Client: The target is the T9SS type A sorting domain-containing protein from Pricia, possibly just one domain of it: MRIFYFSLFLLLTFTLTAQEPADFLNGRKLGTSEVKLYPNPTFGGVVNILTQANADKEITVYDVFGEVVLKDQINGKTLDVSRLAPGVYVLQISEGQQTITRKLVVK

My starting binder is a nanobody, numbered sequentially along its chain: QVQLVESGGGLVRTGGSLRLSCAASGSIFSIAIAKWYRQAPGLQREWIATIFPGGISFYASSVEGRFTGSRENEETVYLYLNNLEPEDTAVYYCEVEFFGSDPSYWGQGTQVTVSS

Predicted complex (target, then binder):
Amino acid sequence: MRIFYFSLFLLLTFTLTAQEPADFLNGRKLGTSEVKLYPNPTFGGVVNILTQANADKEITVYDVFGEVVLKDQINGKTLDVSRLAPGVYVLQISEGQQTITRKLVVK
Amino acid sequence: QVQLVESGGGLVRTGGSLRLSCAASGSIFSIAIAKWYRQAPGLQREWIATIFPGGISFYASSVEGRFTGSRENEETVYLYLNNLEPEDTAVYYCEVEFFGSDPSYWGQGTQVTVSS
């Protein structure tokens, strides 16, 4: 009588402790590029976000608590802030690989 | 996942000062919003500070002028507590939030006790 051999799949538990997880968080590096935001203060309506590249931008507006109050994608310099109540805000401006923050005062 | 560890709490007399630390498991504070909260026994959690990348910060009126946040480096944010009063006694929490609306992350808290 003959018993045939059963080959079992060896699972090697890896020990890669120091192997870097993707540097995926670094893909959102804070930029140092010059950005002009005007008018600031504003009385509402439209503000201009002037960058050297003047490329498409993703804008996230935060209140002082860090809560998102406006998100917009603009393909120039003009952001509509007419819906913001009077107050102090922080604009996160993402353009290409750069992310920049600026304070905005709405009166 | 990001891990946060608050430290620097302790017992201090009225009028004293402490420096709280929020240490992250990675180099995140160049791109993360750091928020500080506190919770006294039997009370709701209270927002006390928001610290944005690039040095912009805001404070609750109850602590403005006494508390100051700073970004020490990409791994650590501080909260300096000055002129402490017994009413500042609480567990202090750090929260981080990344740009682009990722879920927020919280530490375990650090106890601050201000004796009269």

Where does it sit?

Consultant: Every structure and binding effect here is computed, with no experimental measurement behind it. The nanobody covers target strands carrying Tyr62, Val88, Val90, Gln92 and Thr99 to Lys103, plus the loop from Asp63 to Glu67. Binder Ile33, Phe52, Ile56, Phe58 and Phe99 lie against the strands, while Lys35, Trp47 and Thr50 meet the loop. This design is our first template, and any mutant that beats the template replaces it.

Client: What about tryptophan in place of Phe99 and asparagine in place of Gly100, in CDR3?

Consultant: Phe99 rests on the target's Gln92, Thr99 and Thr101, and Gly100 grazes Tyr62 and Gln92. Predicted binding is essentially unchanged, so the template stays. Trp99 meets Tyr62, Gln92 and Thr101, while Asn100 brushes Tyr62 and Lys71, apparently an even trade.

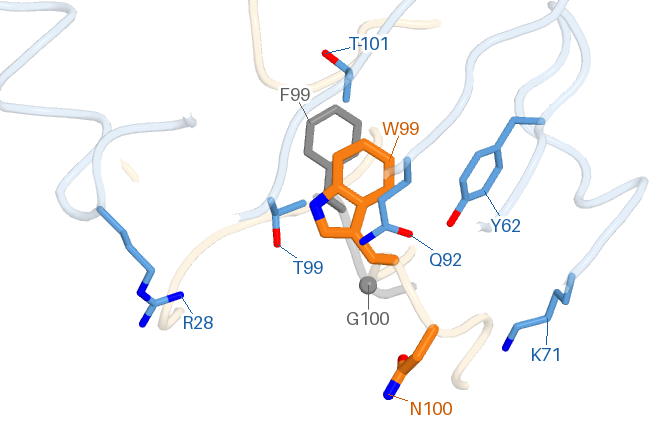
Trp99 and Asn100 near target Tyr62, Gln92 and Thr101, with old side chains gray, new ones orange and target residues blue. Only one of the repeated predictions is pictured each time, with dashes for its possible hydrogen bonds; the description keeps to bonds found in a majority of the models.

Client: And glutamate in place of Ile28, in CDR1?

Consultant: Ile28 has no lasting contact with the target. The mutant comes out ahead in the prediction and becomes the template. Glu28 makes no lasting contact either. The pose shifts, and binder Pro53 loses its backbone hydrogen bond to Thr101, while Ile56 leaves Val90 and Lys103. These contacts don't explain the gain.

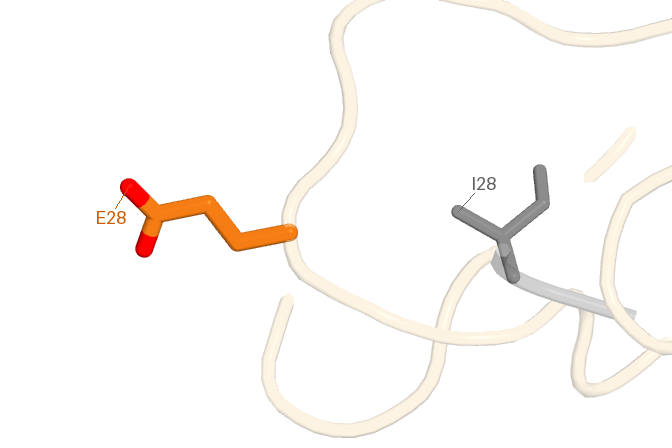
Glutamate in place of Ile28, with the old binder laid onto the new pose and no target residue near enough to draw.

Client: Leucine in place of Phe52, in CDR2?

Consultant: Phe52 sits against the target's Tyr62 and Val90. This edit is predicted to impair binding severely, and is dropped. The mutant cannot be placed reliably on the target. Leucine is still hydrophobic, so this patch probably needs the breadth of a flat aromatic ring.

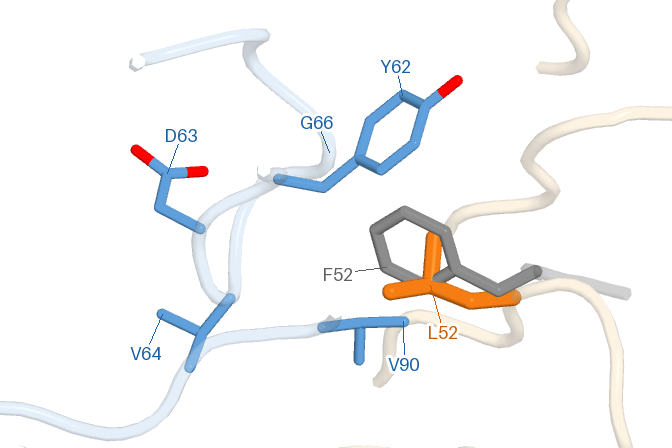
Leucine in place of Phe52, with target Tyr62, Gly66 and Val90.

Client: Suppose we put glycine in place of Pro53 and leucine in place of Phe99.

Consultant: Pro53 skims the target's Leu25 and Thr101, and Phe99 leans on Gln92 and Thr99. The prediction is about level, and we keep the template. In a shifted pose, Gly53 grazes Leu30 and Thr101, and Leu99 meets Arg28, Lys29, Leu30 and Thr99. Binder Phe29 also reaches Arg28, and Ile56 regains Lys103. The new contacts may simply offset the old.

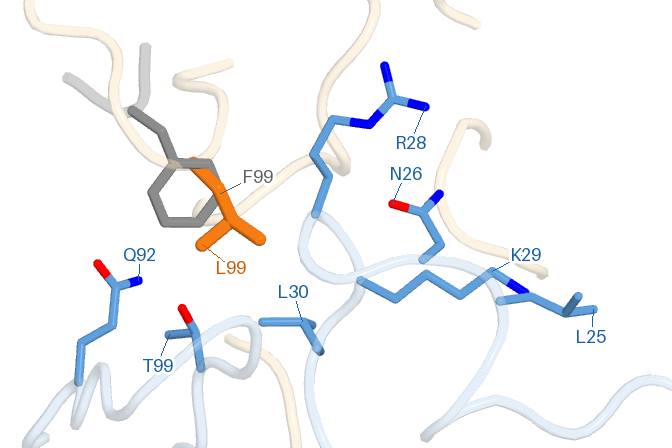
Leucine in place of Phe99, with target Arg28, Lys29, Leu30, Gln92 and Thr99.

Client: How about valine in place of Thr50 with methionine in place of Phe52?

Consultant: Thr50 hydrogen-bonds to the backbone of target Val64 and Phe65 and nestles against Phe65, while Phe52 covers Tyr62 and Val90. This is a much poorer predicted binder, with no dependable placement, so it is set aside. Valine lacks the hydroxyl and methionine lacks the ring, and either loss could be responsible.

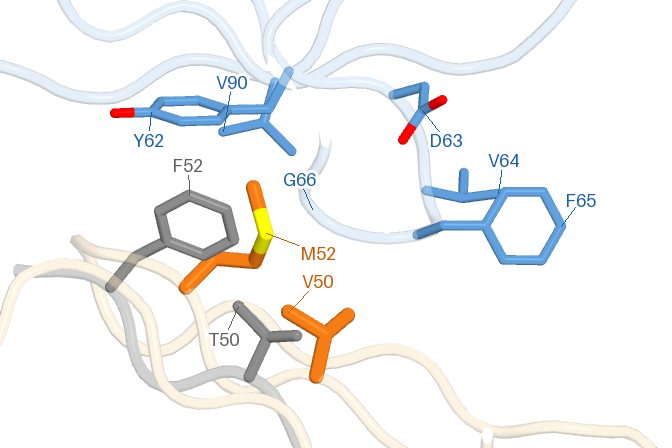
Val50 and Met52 with target Tyr62, Val64, Phe65 and Val90.

Client: Alanine in place of Ser30, in CDR1?

Consultant: Ser30 has no steady partner on the target. Predicted binding hardly moves, and the template stands. The pose shifts, but Ala30 finds no partner either, suggesting the hydroxyl contributes little.

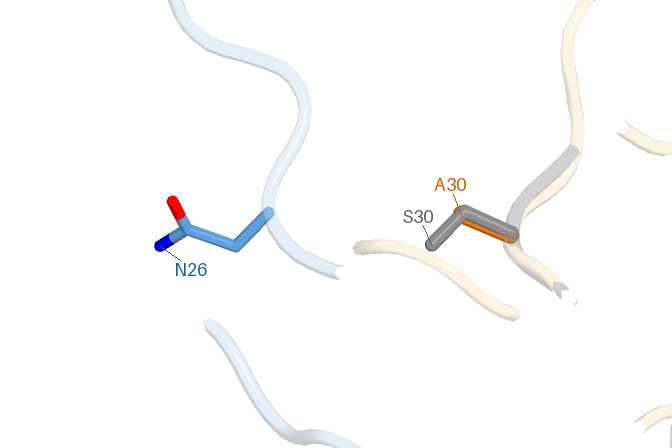
Alanine in place of Ser30 near target Asn26, with the old binder laid onto the new pose.

Client: What of leucine in place of Ile33 and glutamine in place of Ile56?

Consultant: Ile33 presses on the target's Tyr62, and Ile56 on Thr101 and Arg102. The pair comes out far behind in the prediction and is discarded. With the pose altered, Leu33 touches Tyr62 and Gly66. Gln56 and the binder's Gly54 backbone hydrogen-bond to Thr101, and Pro53 settles against it, but Phe99 leaves Gln92. The new bonds may not repay the lost nonpolar contact at position 56, though neither edit can be blamed alone.

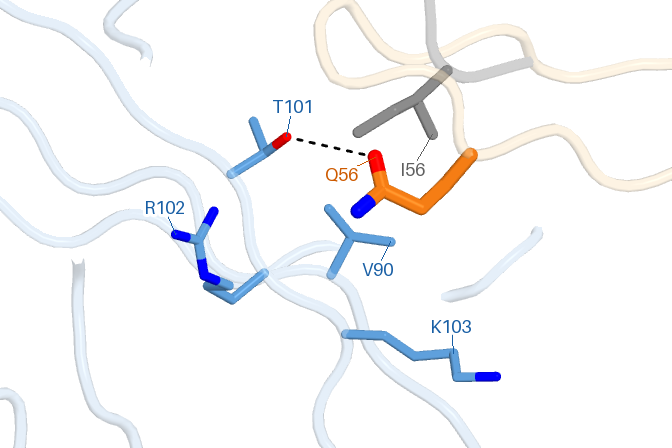
Glutamine in place of Ile56, with target Thr101, Arg102 and Lys103.

Client: Glycine in place of Ser30, plus glutamate in place of Asp102 in CDR3?

Consultant: Neither original residue touches the target consistently. Together the edits are predicted to improve binding, and both join Glu28 in the template. The new residues also stay clear, while the pose shifts and Phe99 loses its close contact with Gln92. The contacts offer no explanation, and neither edit can claim the credit.

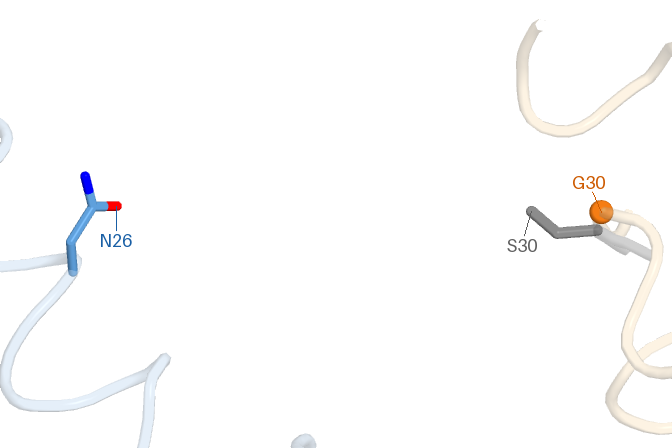
Glycine in place of Ser30, near target Asn26.

Client: And asparagine in place of Ala32 with phenylalanine in place of Glu97?

Consultant: Ala32, in CDR1, just reaches the target's Gln92, and Glu97, in CDR3, brushes Tyr62 and Gly66. This mutant is a better predicted binder and takes over as the template. The pose adjusts, with Asn32 hydrogen-bonding to Tyr62 and Gln92 and Phe97 making no lasting contact. An amide suits those polar partners in a way a methyl cannot, which plausibly helps, but the edit at 97 might contribute too.

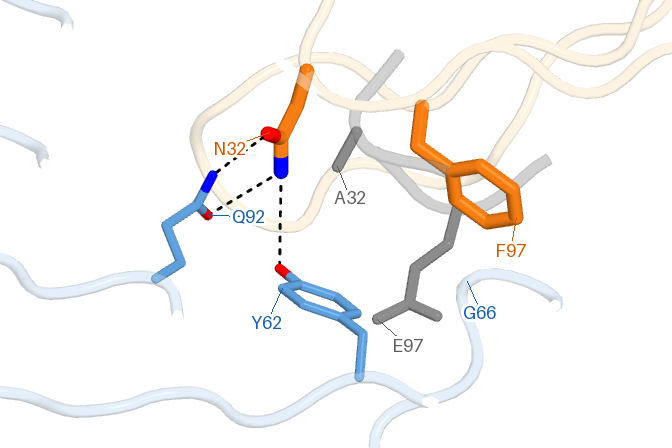
Asn32 and Phe97 with target Tyr62, Gly66 and Gln92.

Client: What does leucine in place of Phe58 do?

Consultant: Phe58, in CDR2, spans the target's Val64, Val88, Val90 and Lys103. The mutant falls well behind in the prediction, so phenylalanine stays. Leu58 keeps the valines but misses Lys103, although Pro53 recovers its backbone bond to Thr101. Leucine is probably too small to cover both the valines and the lysine's long side chain.

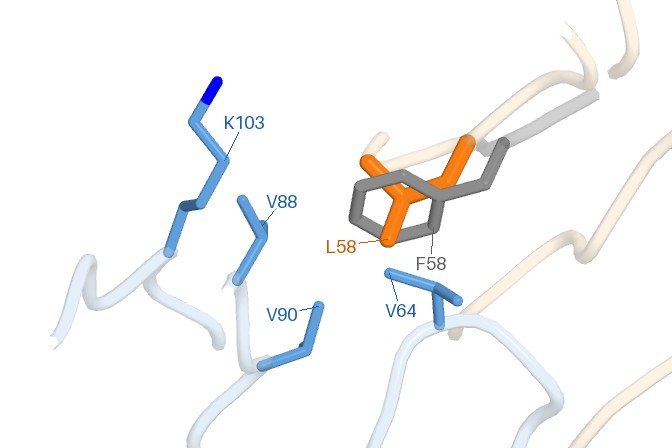
Leucine in place of Phe58, with target Val64, Val88, Val90 and Lys103.

Client: Asparagine in place of Lys35, together with arginine in place of Phe52?

Consultant: Lys35, in CDR1, forms a salt bridge with the target's Glu67, lies against Phe65 and hydrogen-bonds to its backbone. Phe52 contacts Tyr62, Gly66 and Val90. The edits are predicted to impair binding greatly and are not kept. No trustworthy pose emerges. Asparagine is short and uncharged, and arginine brings charge to a largely nonpolar patch, so both are suspects.

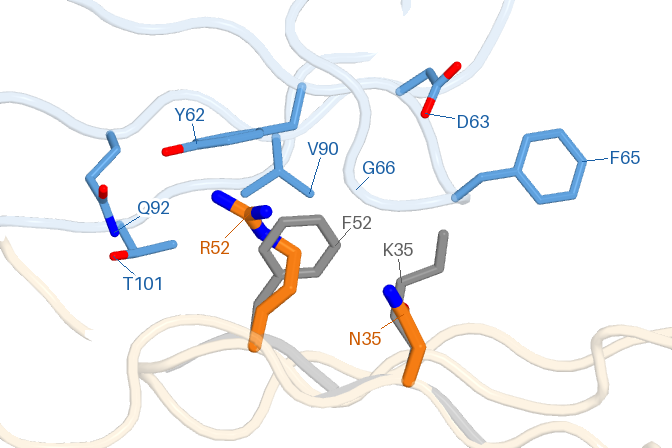
Asn35 and Arg52 laid onto the earlier design's pose, with target Tyr62, Phe65, Gly66 and Val90.

Client: What about methionine in place of Lys35, by itself?

Consultant: That replaces the partner of Glu67 and Phe65 with an uncharged chain of similar length. The result is a far poorer predicted binder, and the template keeps lysine. Met35 still lies against Phe65, but the salt bridge and hydrogen bond vanish, and in the shifted pose Phe52 leaves Gly66. The charged amino group appears to be what counts.

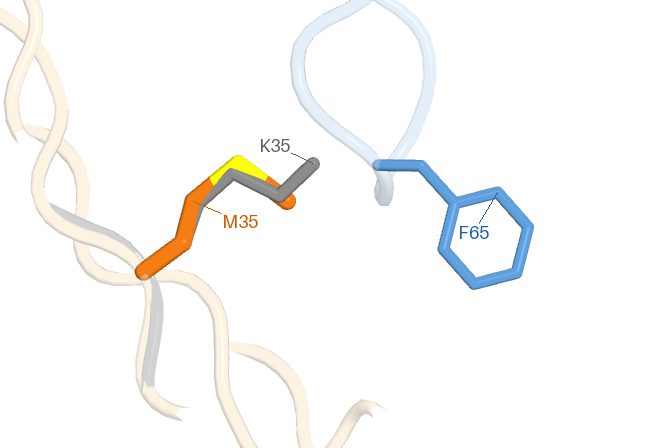
Methionine in place of Lys35 beside target Phe65, with the old binder laid onto the new pose.

Client: Tryptophan in place of Phe99, without another edit?

Consultant: In this template, Phe99 only skims the target's Gln92 and Thr99. The prediction shows no real difference, so nothing is carried forward. Trp99 makes fuller contact with both and reaches Asn26, suggesting that extra contact at this edge is worth little.

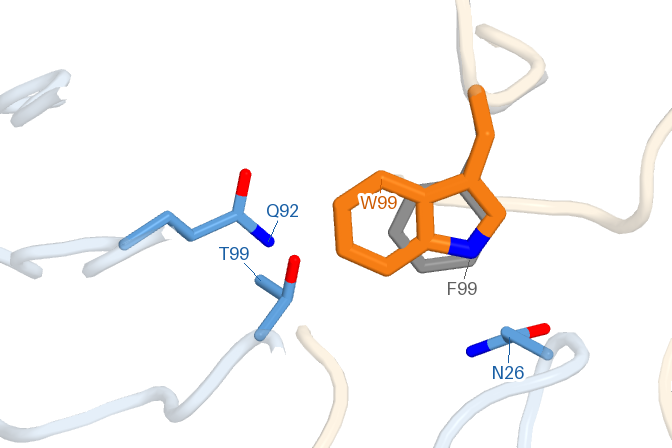
Tryptophan in place of Phe99, with target Asn26, Gln92 and Thr99.

Client: Aspartate in place of Thr50 and valine in place of Ile56?

Consultant: Thr50 rests against the target's Val64 and Phe65, hydrogen-bonding to the Val64 backbone, and Ile56 lies along Thr101, Arg102 and Lys103. In the prediction this mutant comes out a long way behind, and the template holds. Asp50 merely grazes Val64, Phe65 and Gly66, and Val56 retains only Thr101. A carboxylate cannot normally donate a hydrogen bond and valine has less reach, so both may cost something.

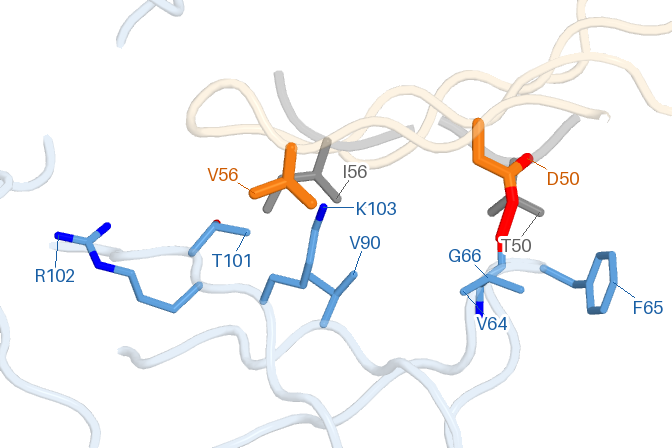
Asp50 and Val56 with target Val64, Phe65, Thr101, Arg102 and Lys103.

Client: Asparagine in place of Ile33?

Consultant: Ile33 sits against the ring of target Tyr62. The edit is predicted to impair binding and is left out. The pose moves, and Asn33 makes only glancing contact with Tyr62 and Gly66. A small polar group is likely a poorer cover for that ring.

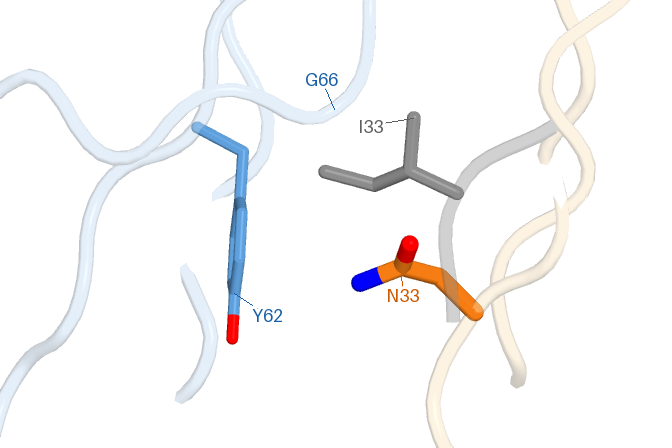
Asparagine in place of Ile33, with target Tyr62 and Gly66.

Client: How does tryptophan in place of Phe58 fare?

Consultant: Phe58 bridges the target's Val64, Val88, Val90 and Lys103. The mutant is a much poorer predicted binder, so the template is unchanged. Trp58 keeps Val64, Val88 and Lys103 but loses Val90. Taken with the leucine result, this suggests the patch selects for shape rather than bulk.

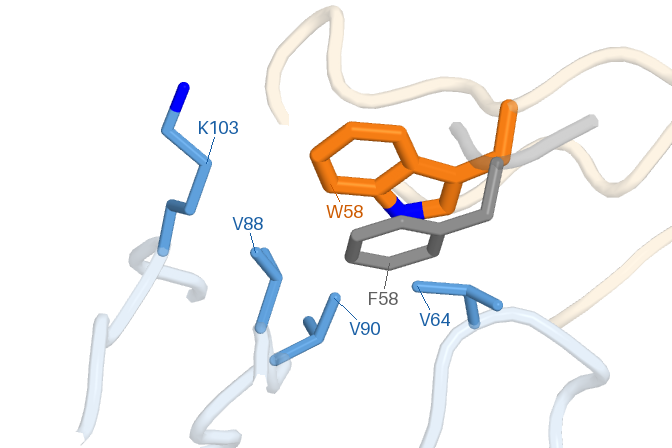
Tryptophan in place of Phe58, with target Val64, Val88, Val90 and Lys103.

Client: And leucine in place of both Phe58 and Phe99?

Consultant: Phe58 covers those valines and Lys103, while Phe99 lightly touches Gln92 and Thr99. The combination comes out far behind in the prediction and is dropped. Leu58 again misses Lys103, and Leu99 has no steady contact. As the pose shifts, binder Trp47 gains Val64 and Pro53 bonds to Thr101, but Asn32 loses its hydrogen bonds. Leu58 alone was already very costly, so it could account for the result.

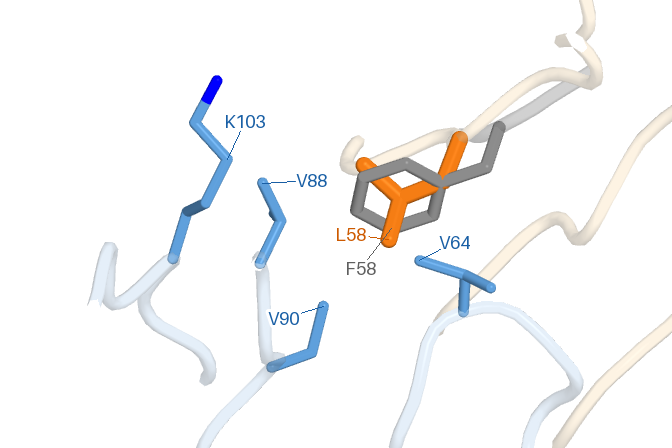
Leucine in place of Phe58, with target Val64, Val88, Val90 and Lys103.

Client: Which design is best overall?

Consultant: The template carrying Glu28, Gly30, Asn32, Phe97 and Glu102. It is a far better predicted binder than the start, with a confidently modelled interface in which binder Pro53 also meets Leu30 and framework Glu74 meets Phe24, both in helical parts of the target.

Its sequence is: QVQLVESGGGLVRTGGSLRLSCAASGSEFGINIAKWYRQAPGLQREWIATIFPGGISFYASSVEGRFTGSRENEETVYLYLNNLEPEDTAVYYCEVFFFGSEPSYWGQGTQVTVSS

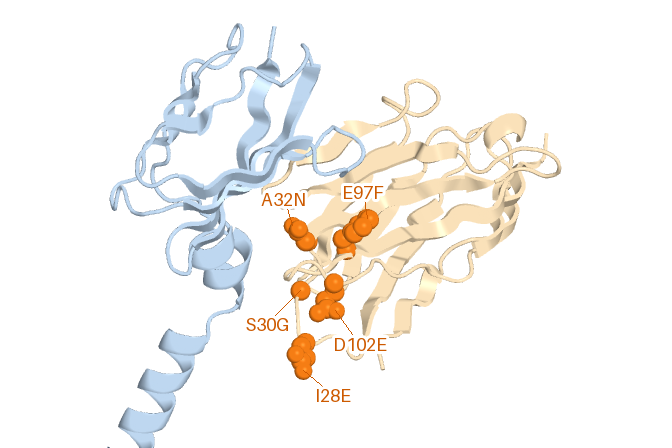
The whole final complex, with the target pale blue, the binder pale orange and side chains that differ from the start as orange spheres.

Client: So what does this target want from a binder?

Consultant: The predictions favor phenylalanine at binder position 52, over Tyr62 and Val90, and at 58, across the valines and Lys103. They favor a positive lysine at 35 for Glu67 and the Phe65 backbone, and nonpolar isoleucine at 33 against Tyr62. Trp47 rests on Phe65 but was never varied.

Judging only from paired edits, they also favor threonine's hydroxyl at 50 for the Val64 backbone, isoleucine's reach at 56, and an amide at 32 for Tyr62 and Gln92. Position 99 seems tolerant, and the gains involving 28, 30 and 102 come without direct contact.

Avoid removing the ring at 52, shrinking or enlarging the one at 58, neutralizing 35 or making 33 polar. Added contacts alone do not guarantee better predicted binding.